Interviewer: What is the target?

Designer: A Fis family transcriptional regulator from Gammaproteobacteria, possibly just one domain of it. The site is an exposed strand edge and the helix beside it.

Interviewer: The target sequence is MKKTHKKIDNQLRQALTNACEEIKDNIEEFAWLTHQVNFEQFPQSLRVSCYFSNSSSLLDATNSGTCAAIGQIIKVHLSKIAITKFDDSKQITFNSED

The starting design, a 92-residue minibinder, is QNSSAEDYGNYSVGAYAGKDGIIGLTFSKEELKELKKEDIDDFIDELLEKAKNGEIIEDDNIYIYPADLSPEKIEKRLRILLKQILELVENQ

Co-folded model of the target and the binder:
Amino acid sequence: MKKTHKKIDNQLRQALTNACEEIKDNIEEFAWLTHQVNFEQFPQSLRVSCYFSNSSSLLDATNSGTCAAIGQIIKVHLSKIAITKFDDSKQITFNSED
Amino acid sequence: QNSSAEDYGNYSVGAYAGKDGIIGLTFSKEELKELKKEDIDDFIDELLEKAKNGEIIEDDNIYIYPADLSPEKIEKRLRILLKQILELVENQ
Repeated sequence: MKKTHKKIDNQLRQALTNACEEIKDNIEEFAWLTHQVNFEQFPQSLRVSCYFSNSSSLLDATNSGTCAAIGQIIKVHLSKIAITKFDDSKQITFNSED
Repeated sequence: QNSSAEDYGNYSVGAYAGKDGIIGLTFSKEELKELKKEDIDDFIDELLEKAKNGEIIEDDNIYIYPADLSPEKIEKRLRILLKQILELVENQ
């Protein structure tokens, strides 16, 4: 990995760690999230997948606007590392573990 | 056309579960090519063995925190991450 990609990777990891902690502090049914990225196409290649423990929790979160709130939390944390072109409606998916 | 030796392109995946742990993987194009040729079960078994021995904390392309994260959590998350990154590289 090039030095620049390693720095971005470290920043991204820290930002998503902080986002996940904030989400779990406020949304008990949230389980975990993943990211995937190609640093040669950054930041538009960044995708975040959010997971709820089961389908019932996912449905409740979707109907309550909780998924939108999660997207906003992630977007704010990414903005702190200068990622401002993140489109949460297109670059975040919401899933269940079951 | 313009693949330079010093710019191998880097792919990154990570799983974040707050206090339940973090797993990160970074791959070059060459490493992903090798992973496609092999059974991912063998790759996961190697990573689990390294984690069990305390050999994987912050390596060139692997990050697992905490260092004593349970093998069951490591395997579950690795399977998801590897599926995601292999699908990202291939559009099938």

How do they meet?

Designer: The binder's first strand pairs with the target's backbone from Leu33 to Phe39, while its third helix lies over target Trp32 and Thr34. Every structure and outcome here is predicted, and none is measured.

Interviewer: The first mutant is Asn10Ala/Ser12Ile/Tyr16His. Binder Asn10 hydrogen-bonds to target His5, Ser12 to Asp9 and His35, and Tyr16 lies against the target helix and Leu33.

Designer: It is predicted to bind far worse. His16 keeps most of the tyrosine's contacts, but the bonds from positions 10 and 12 to His5, Asp9 and His35 disappear. That may be the cost, though no substitution is isolated.

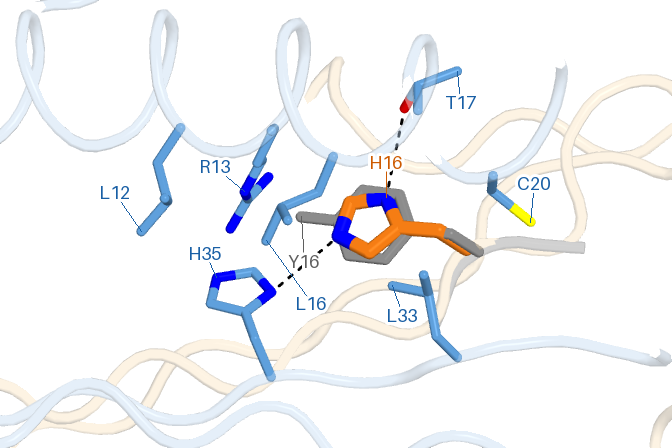
Tyr16His near target Arg13, Thr17, Leu33 and His35, with the old side chain gray, the new one orange and target residues blue. In every panel, a dashed line is a polar contact in that particular model; only those that persist from model to model count as bonds in the text.

Interviewer: What about Val13His? The valine rests on target Gln36.

Designer: This comes out far behind in the prediction. Histidine still touches Gln36, but binder Ile22 and Thr26 lose their contacts with the target helix. Valine favors strands, so replacing it may disturb how the sheet sits.

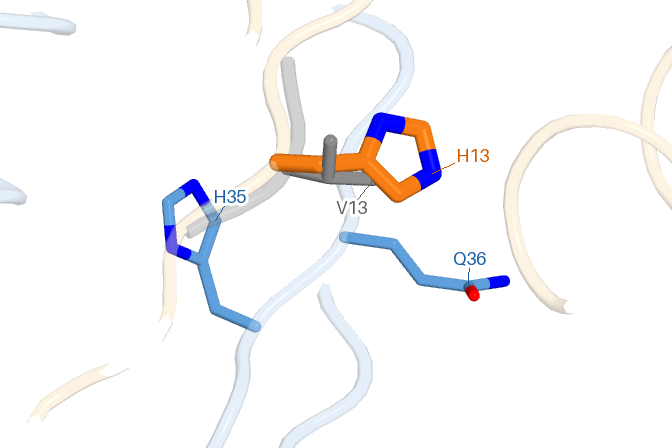
Val13His beside target His35 and Gln36.

Interviewer: Next is Glu6His/Leu81Ile/Gln84Asn. Glu6 has no lasting contact, Leu81 touches target Thr34, and Gln84 hydrogen-bonds to Thr34 and Tyr51.

Designer: The mutant is predicted to bind worse. Ile81 keeps Thr34 and adds Trp32, but Asn84 makes neither hydrogen bond. Its shorter reach is a plausible culprit among the three.

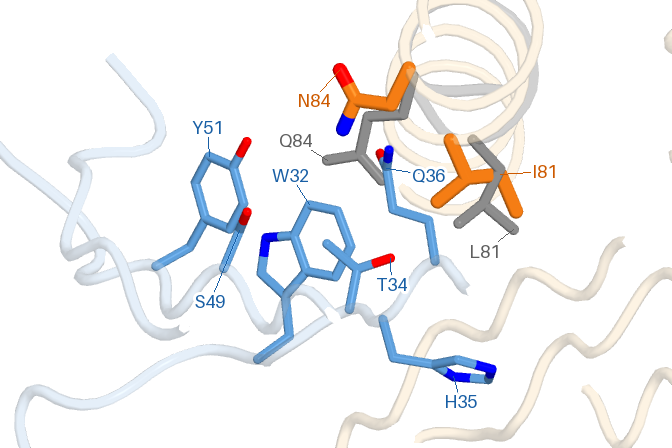
Gln84Asn and Leu81Ile near target Trp32, Thr34 and Tyr51.

Interviewer: And Leu88Phe, where the leucine only grazes target Gln36 and Val37?

Designer: It falls behind in the prediction. The ring lies against Gln36, Val37 and Asn38, so added contact is not enough. This largely polar patch may offer little to a bigger hydrophobic group.

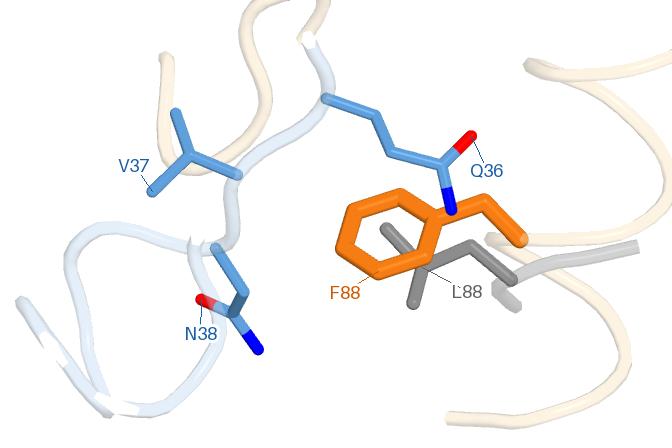
Leu88Phe beside target Gln36, Val37 and Asn38.

Interviewer: Tyr11Phe removes the hydroxyl from a ring resting on target Asn38.

Designer: Predicted binding is worse. Phenylalanine keeps that contact, and the interface offers no clear explanation.

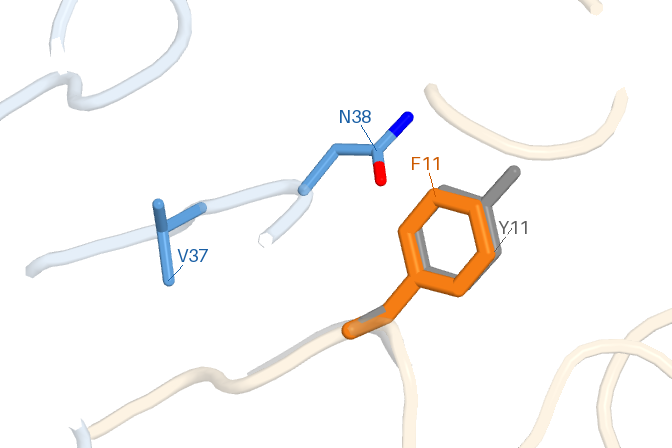
Tyr11Phe beside target Val37 and Asn38.

Interviewer: Then Ala15Ser/Leu81Tyr/Leu88Met? Ala15 touches target Trp32, Leu81 touches Thr34, and Leu88 skims the strand.

Designer: That is predicted to bind much worse. Ser15 stays on Trp32 and Met88 gains contact, but Tyr81 nearly loses Thr34. A polar group beside the tryptophan or a poorly fitting tyrosine could be responsible.

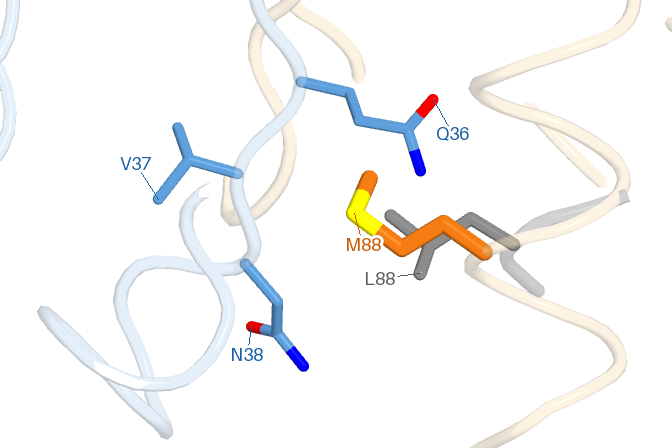
Leu88Met beside target Gln36, Val37 and Asn38.

Interviewer: What happens with Arg77Met? The arginine lies against target Trp32.

Designer: It comes out ahead in the prediction and becomes the parent. Methionine stays on Trp32, binder Lys73 joins it, and binder Asp20 forms a salt bridge with target Lys24. A flexible, uncharged side chain probably suits the indole ring better. The salt bridge from binder Lys76 to target Glu97 goes, as in most earlier mutants, so it seems dispensable.

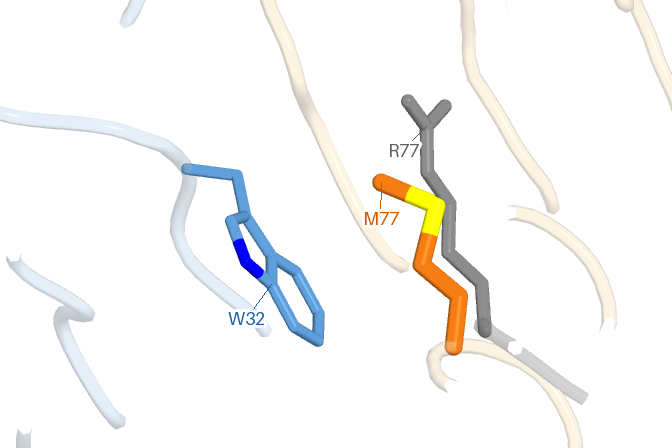
Arg77Met against target Trp32.

Interviewer: Now Asn10Glu. In this parent, Asn10 hydrogen-bonds to target Glu40 and pairs with the backbone of Phe39.

Designer: The prediction is about level, so the parent stays. Glutamate loses the bond to Glu40 but keeps the backbone pairing, which may matter more.

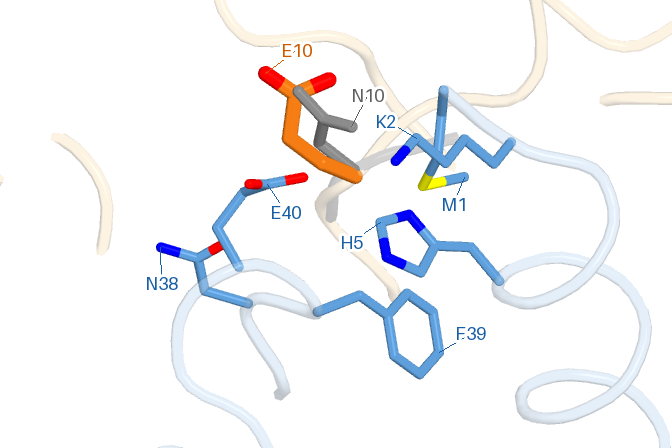
Asn10Glu near target His5, Phe39 and Glu40.

Interviewer: How about Ala15Glu/Leu88Ile/Gln92Asn? Ala15 sits on target Trp32, Leu88 now touches Val37 and Asn38, and Gln92 hardly reaches the target.

Designer: This mutant is predicted to bind worse. Glu15 contacts Trp32 and Thr34, binder Leu81 loses Thr34, and Ile88 pulls away. A charge crowding that hydrophobic cluster is one possible cause.

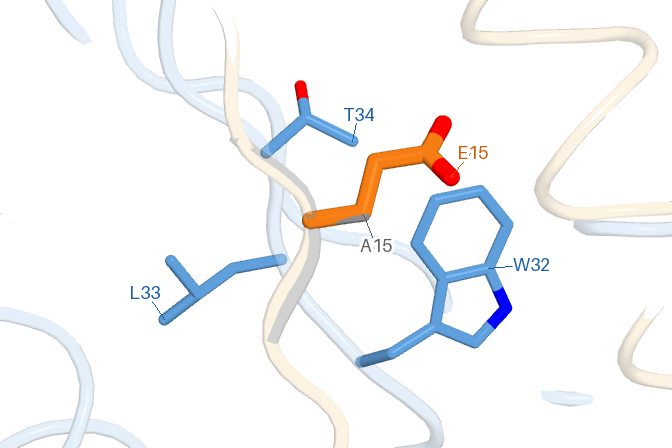
Ala15Glu near target Trp32, Leu33 and Thr34.

Interviewer: Next, Tyr11Phe/Tyr16Ile/Gly24Ile. Tyr11 touches target Asn38, Tyr16 spans the helix and hydrogen-bonds to His35, and Gly24 has no regular partner.

Designer: Predicted binding is essentially unchanged, and none is kept. Ile16 retains Leu16, Thr17 and Leu33 but loses Arg13, Cys20 and His35. Ile24 reaches Arg13, perhaps compensating for the smaller side chain.

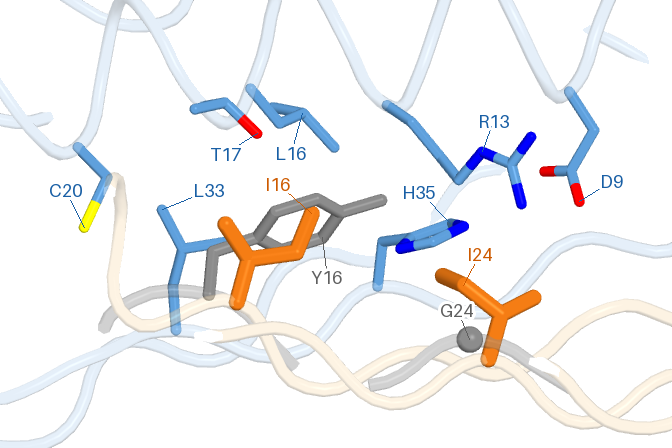
Tyr16Ile and Gly24Ile near target Arg13, Leu16, Thr17 and Leu33.

Interviewer: And Tyr11Phe alone on this parent, again at target Asn38?

Designer: It comes out about even in the prediction, with that contact intact. The earlier penalty may depend on the surrounding sequence or reflect prediction noise.

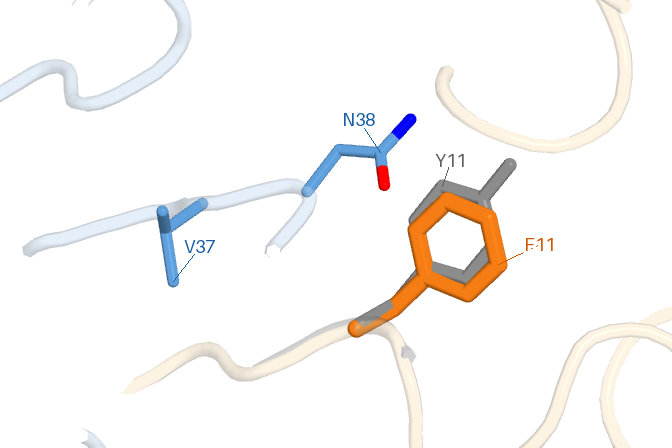
Tyr11Phe next to target Val37 and Asn38.

Interviewer: What of Tyr11Met/Lys29Glu/Tyr63Phe? Tyr11 touches target Asn38, Tyr63 touches Arg13, and Lys29 no longer has its starting salt bridge to Glu40.

Designer: There is no real predicted change. Met11 keeps Asn38, while Glu29 and Phe63 make no lasting contact. Position 11 apparently can do without a ring.

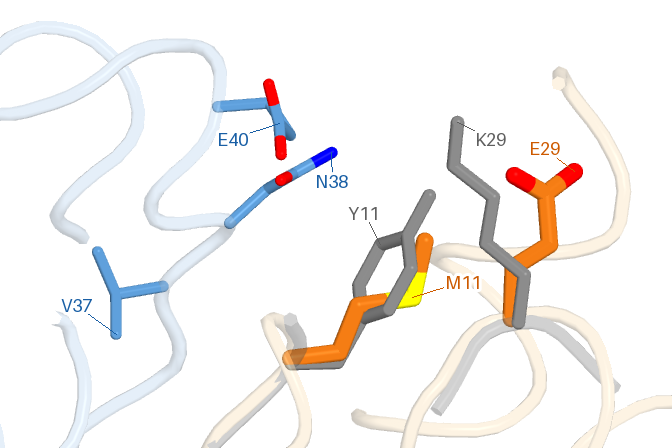
Tyr11Met and Lys29Glu near target Val37, Asn38 and Glu40.

Interviewer: Then Ala5Asp/Tyr11His/Tyr63Gln, changing a loop alanine with no partner and those same tyrosines on target Asn38 and Arg13.

Designer: The prediction puts it behind. His11 keeps Asn38, Asp5 finds no partner, and Gln63 only brushes Arg13. Phe63 lost that contact without a net penalty, so the contacts don't settle the cause.

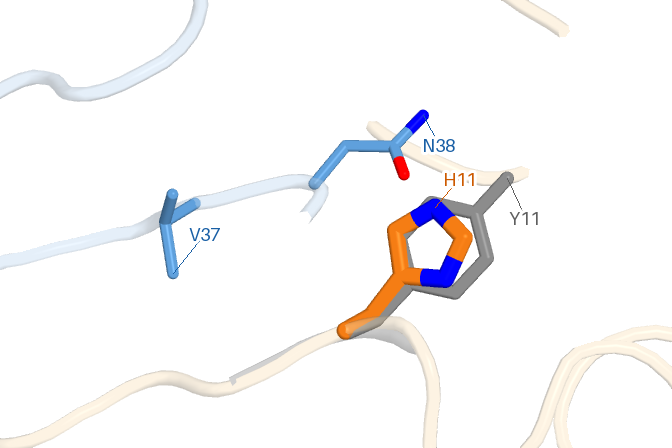
Tyr11His beside target Val37 and Asn38.

Interviewer: And Tyr8Asp/Asn10Glu/Gly24Ile? Tyr8 grazes target His5, Asn10 bonds to Phe39 and Glu40, and Gly24 is free of the target.

Designer: It is predicted to bind better and becomes the parent. Glu10 now touches Met1 and hydrogen-bonds to His5 and the Lys2 backbone, Ile24 rests on Arg13, and Asp8 just reaches Lys2 and Glu40. Acidic groups may suit the target's basic N-terminus. Still, Asn10Glu alone and an earlier mutant containing Gly24Ile were both level, so no single substitution earns the credit.

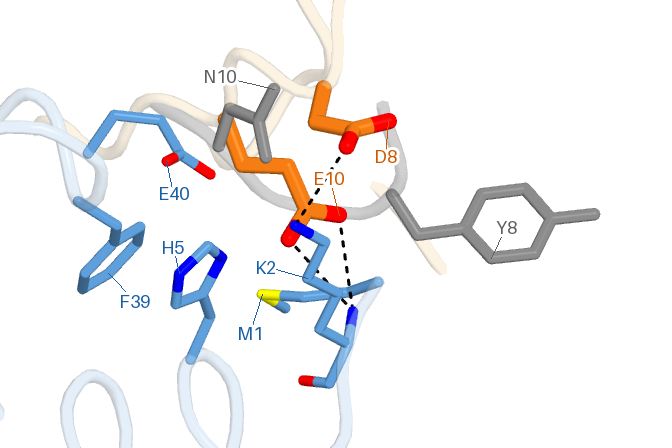
Asn10Glu and Tyr8Asp near target Met1, Lys2, His5 and Glu40.

Interviewer: What about Ile80Val? The isoleucine touches target Trp32 and Tyr51.

Designer: It ties with the parent in the prediction and is not kept. Valine reaches both rings, so the extra carbon seems unnecessary.

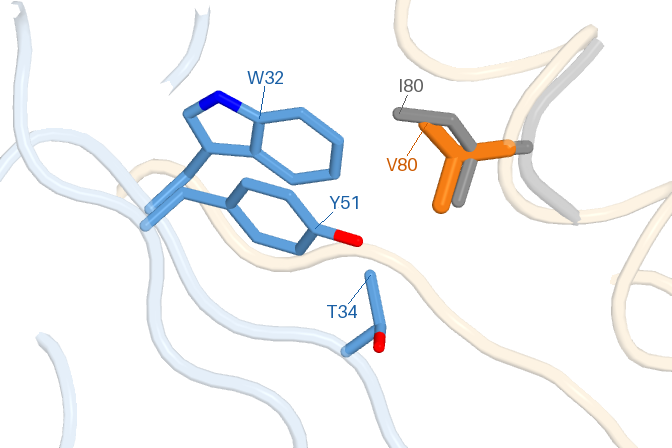
Ile80Val near target Trp32, Thr34 and Tyr51.

Interviewer: And Val13Tyr/Ala17Gln/Lys19His? Val13 rests on target Gln36, Ala17 lightly touches Lys24 and Trp32, and Lys19 grazes Glu21.

Designer: Here predicted binding is worse. Tyr13 keeps Gln36, Gln17 and His19 make backbone hydrogen bonds to Lys24 and Glu21, and binder Tyr63 loses Arg13. A ring at position 13 is again suspect, though it is not isolated here.

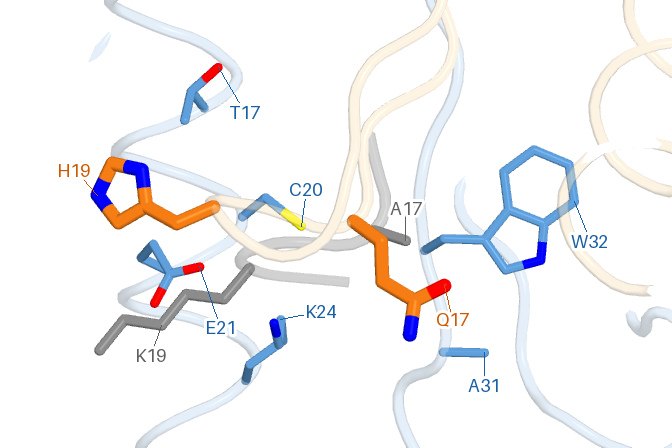
Ala17Gln and Lys19His near target Glu21, Lys24 and Trp32.

Interviewer: Which design is best overall?

Designer: The one carrying Tyr8Asp/Asn10Glu/Gly24Ile/Arg77Met. It is predicted to bind better than the start, with a confidently modelled interface.

Its sequence is QNSSAEDDGEYSVGAYAGKDGIIILTFSKEELKELKKEDIDDFIDELLEKAKNGEIIEDDNIYIYPADLSPEKIEKMLRILLKQILELVENQ

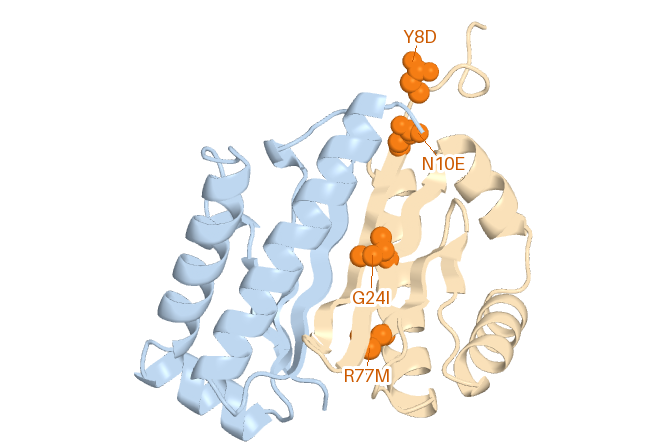
The final complex, with the target pale blue, the binder pale orange and side chains that differ from the start as orange spheres.

Interviewer: So what does this target want from a binder?

Designer: The predictions favor a strand paired to the target's edge through binder positions 10, 12, 14 and 16. They favor a small hydrogen-bonding serine at 12 for target Asp9 and His35, valine at 13, and a large hydrophobic residue at 16 against the helix. Around target Trp32 they favor nonpolar side chains: alanine at 15, methionine at 77, and isoleucine or valine at 80. Leu81 and the long polar Gln84 cover target Thr34. Acids at 8 and 10 are favored as a set with isoleucine at 24, which meets target Arg13.

They disfavor histidine at 13 and phenylalanine at 88. Less certainly, since these come with other substitutions, they argue against tyrosine at 13 or 81, polar residues at 15, and a shorter side chain at 84.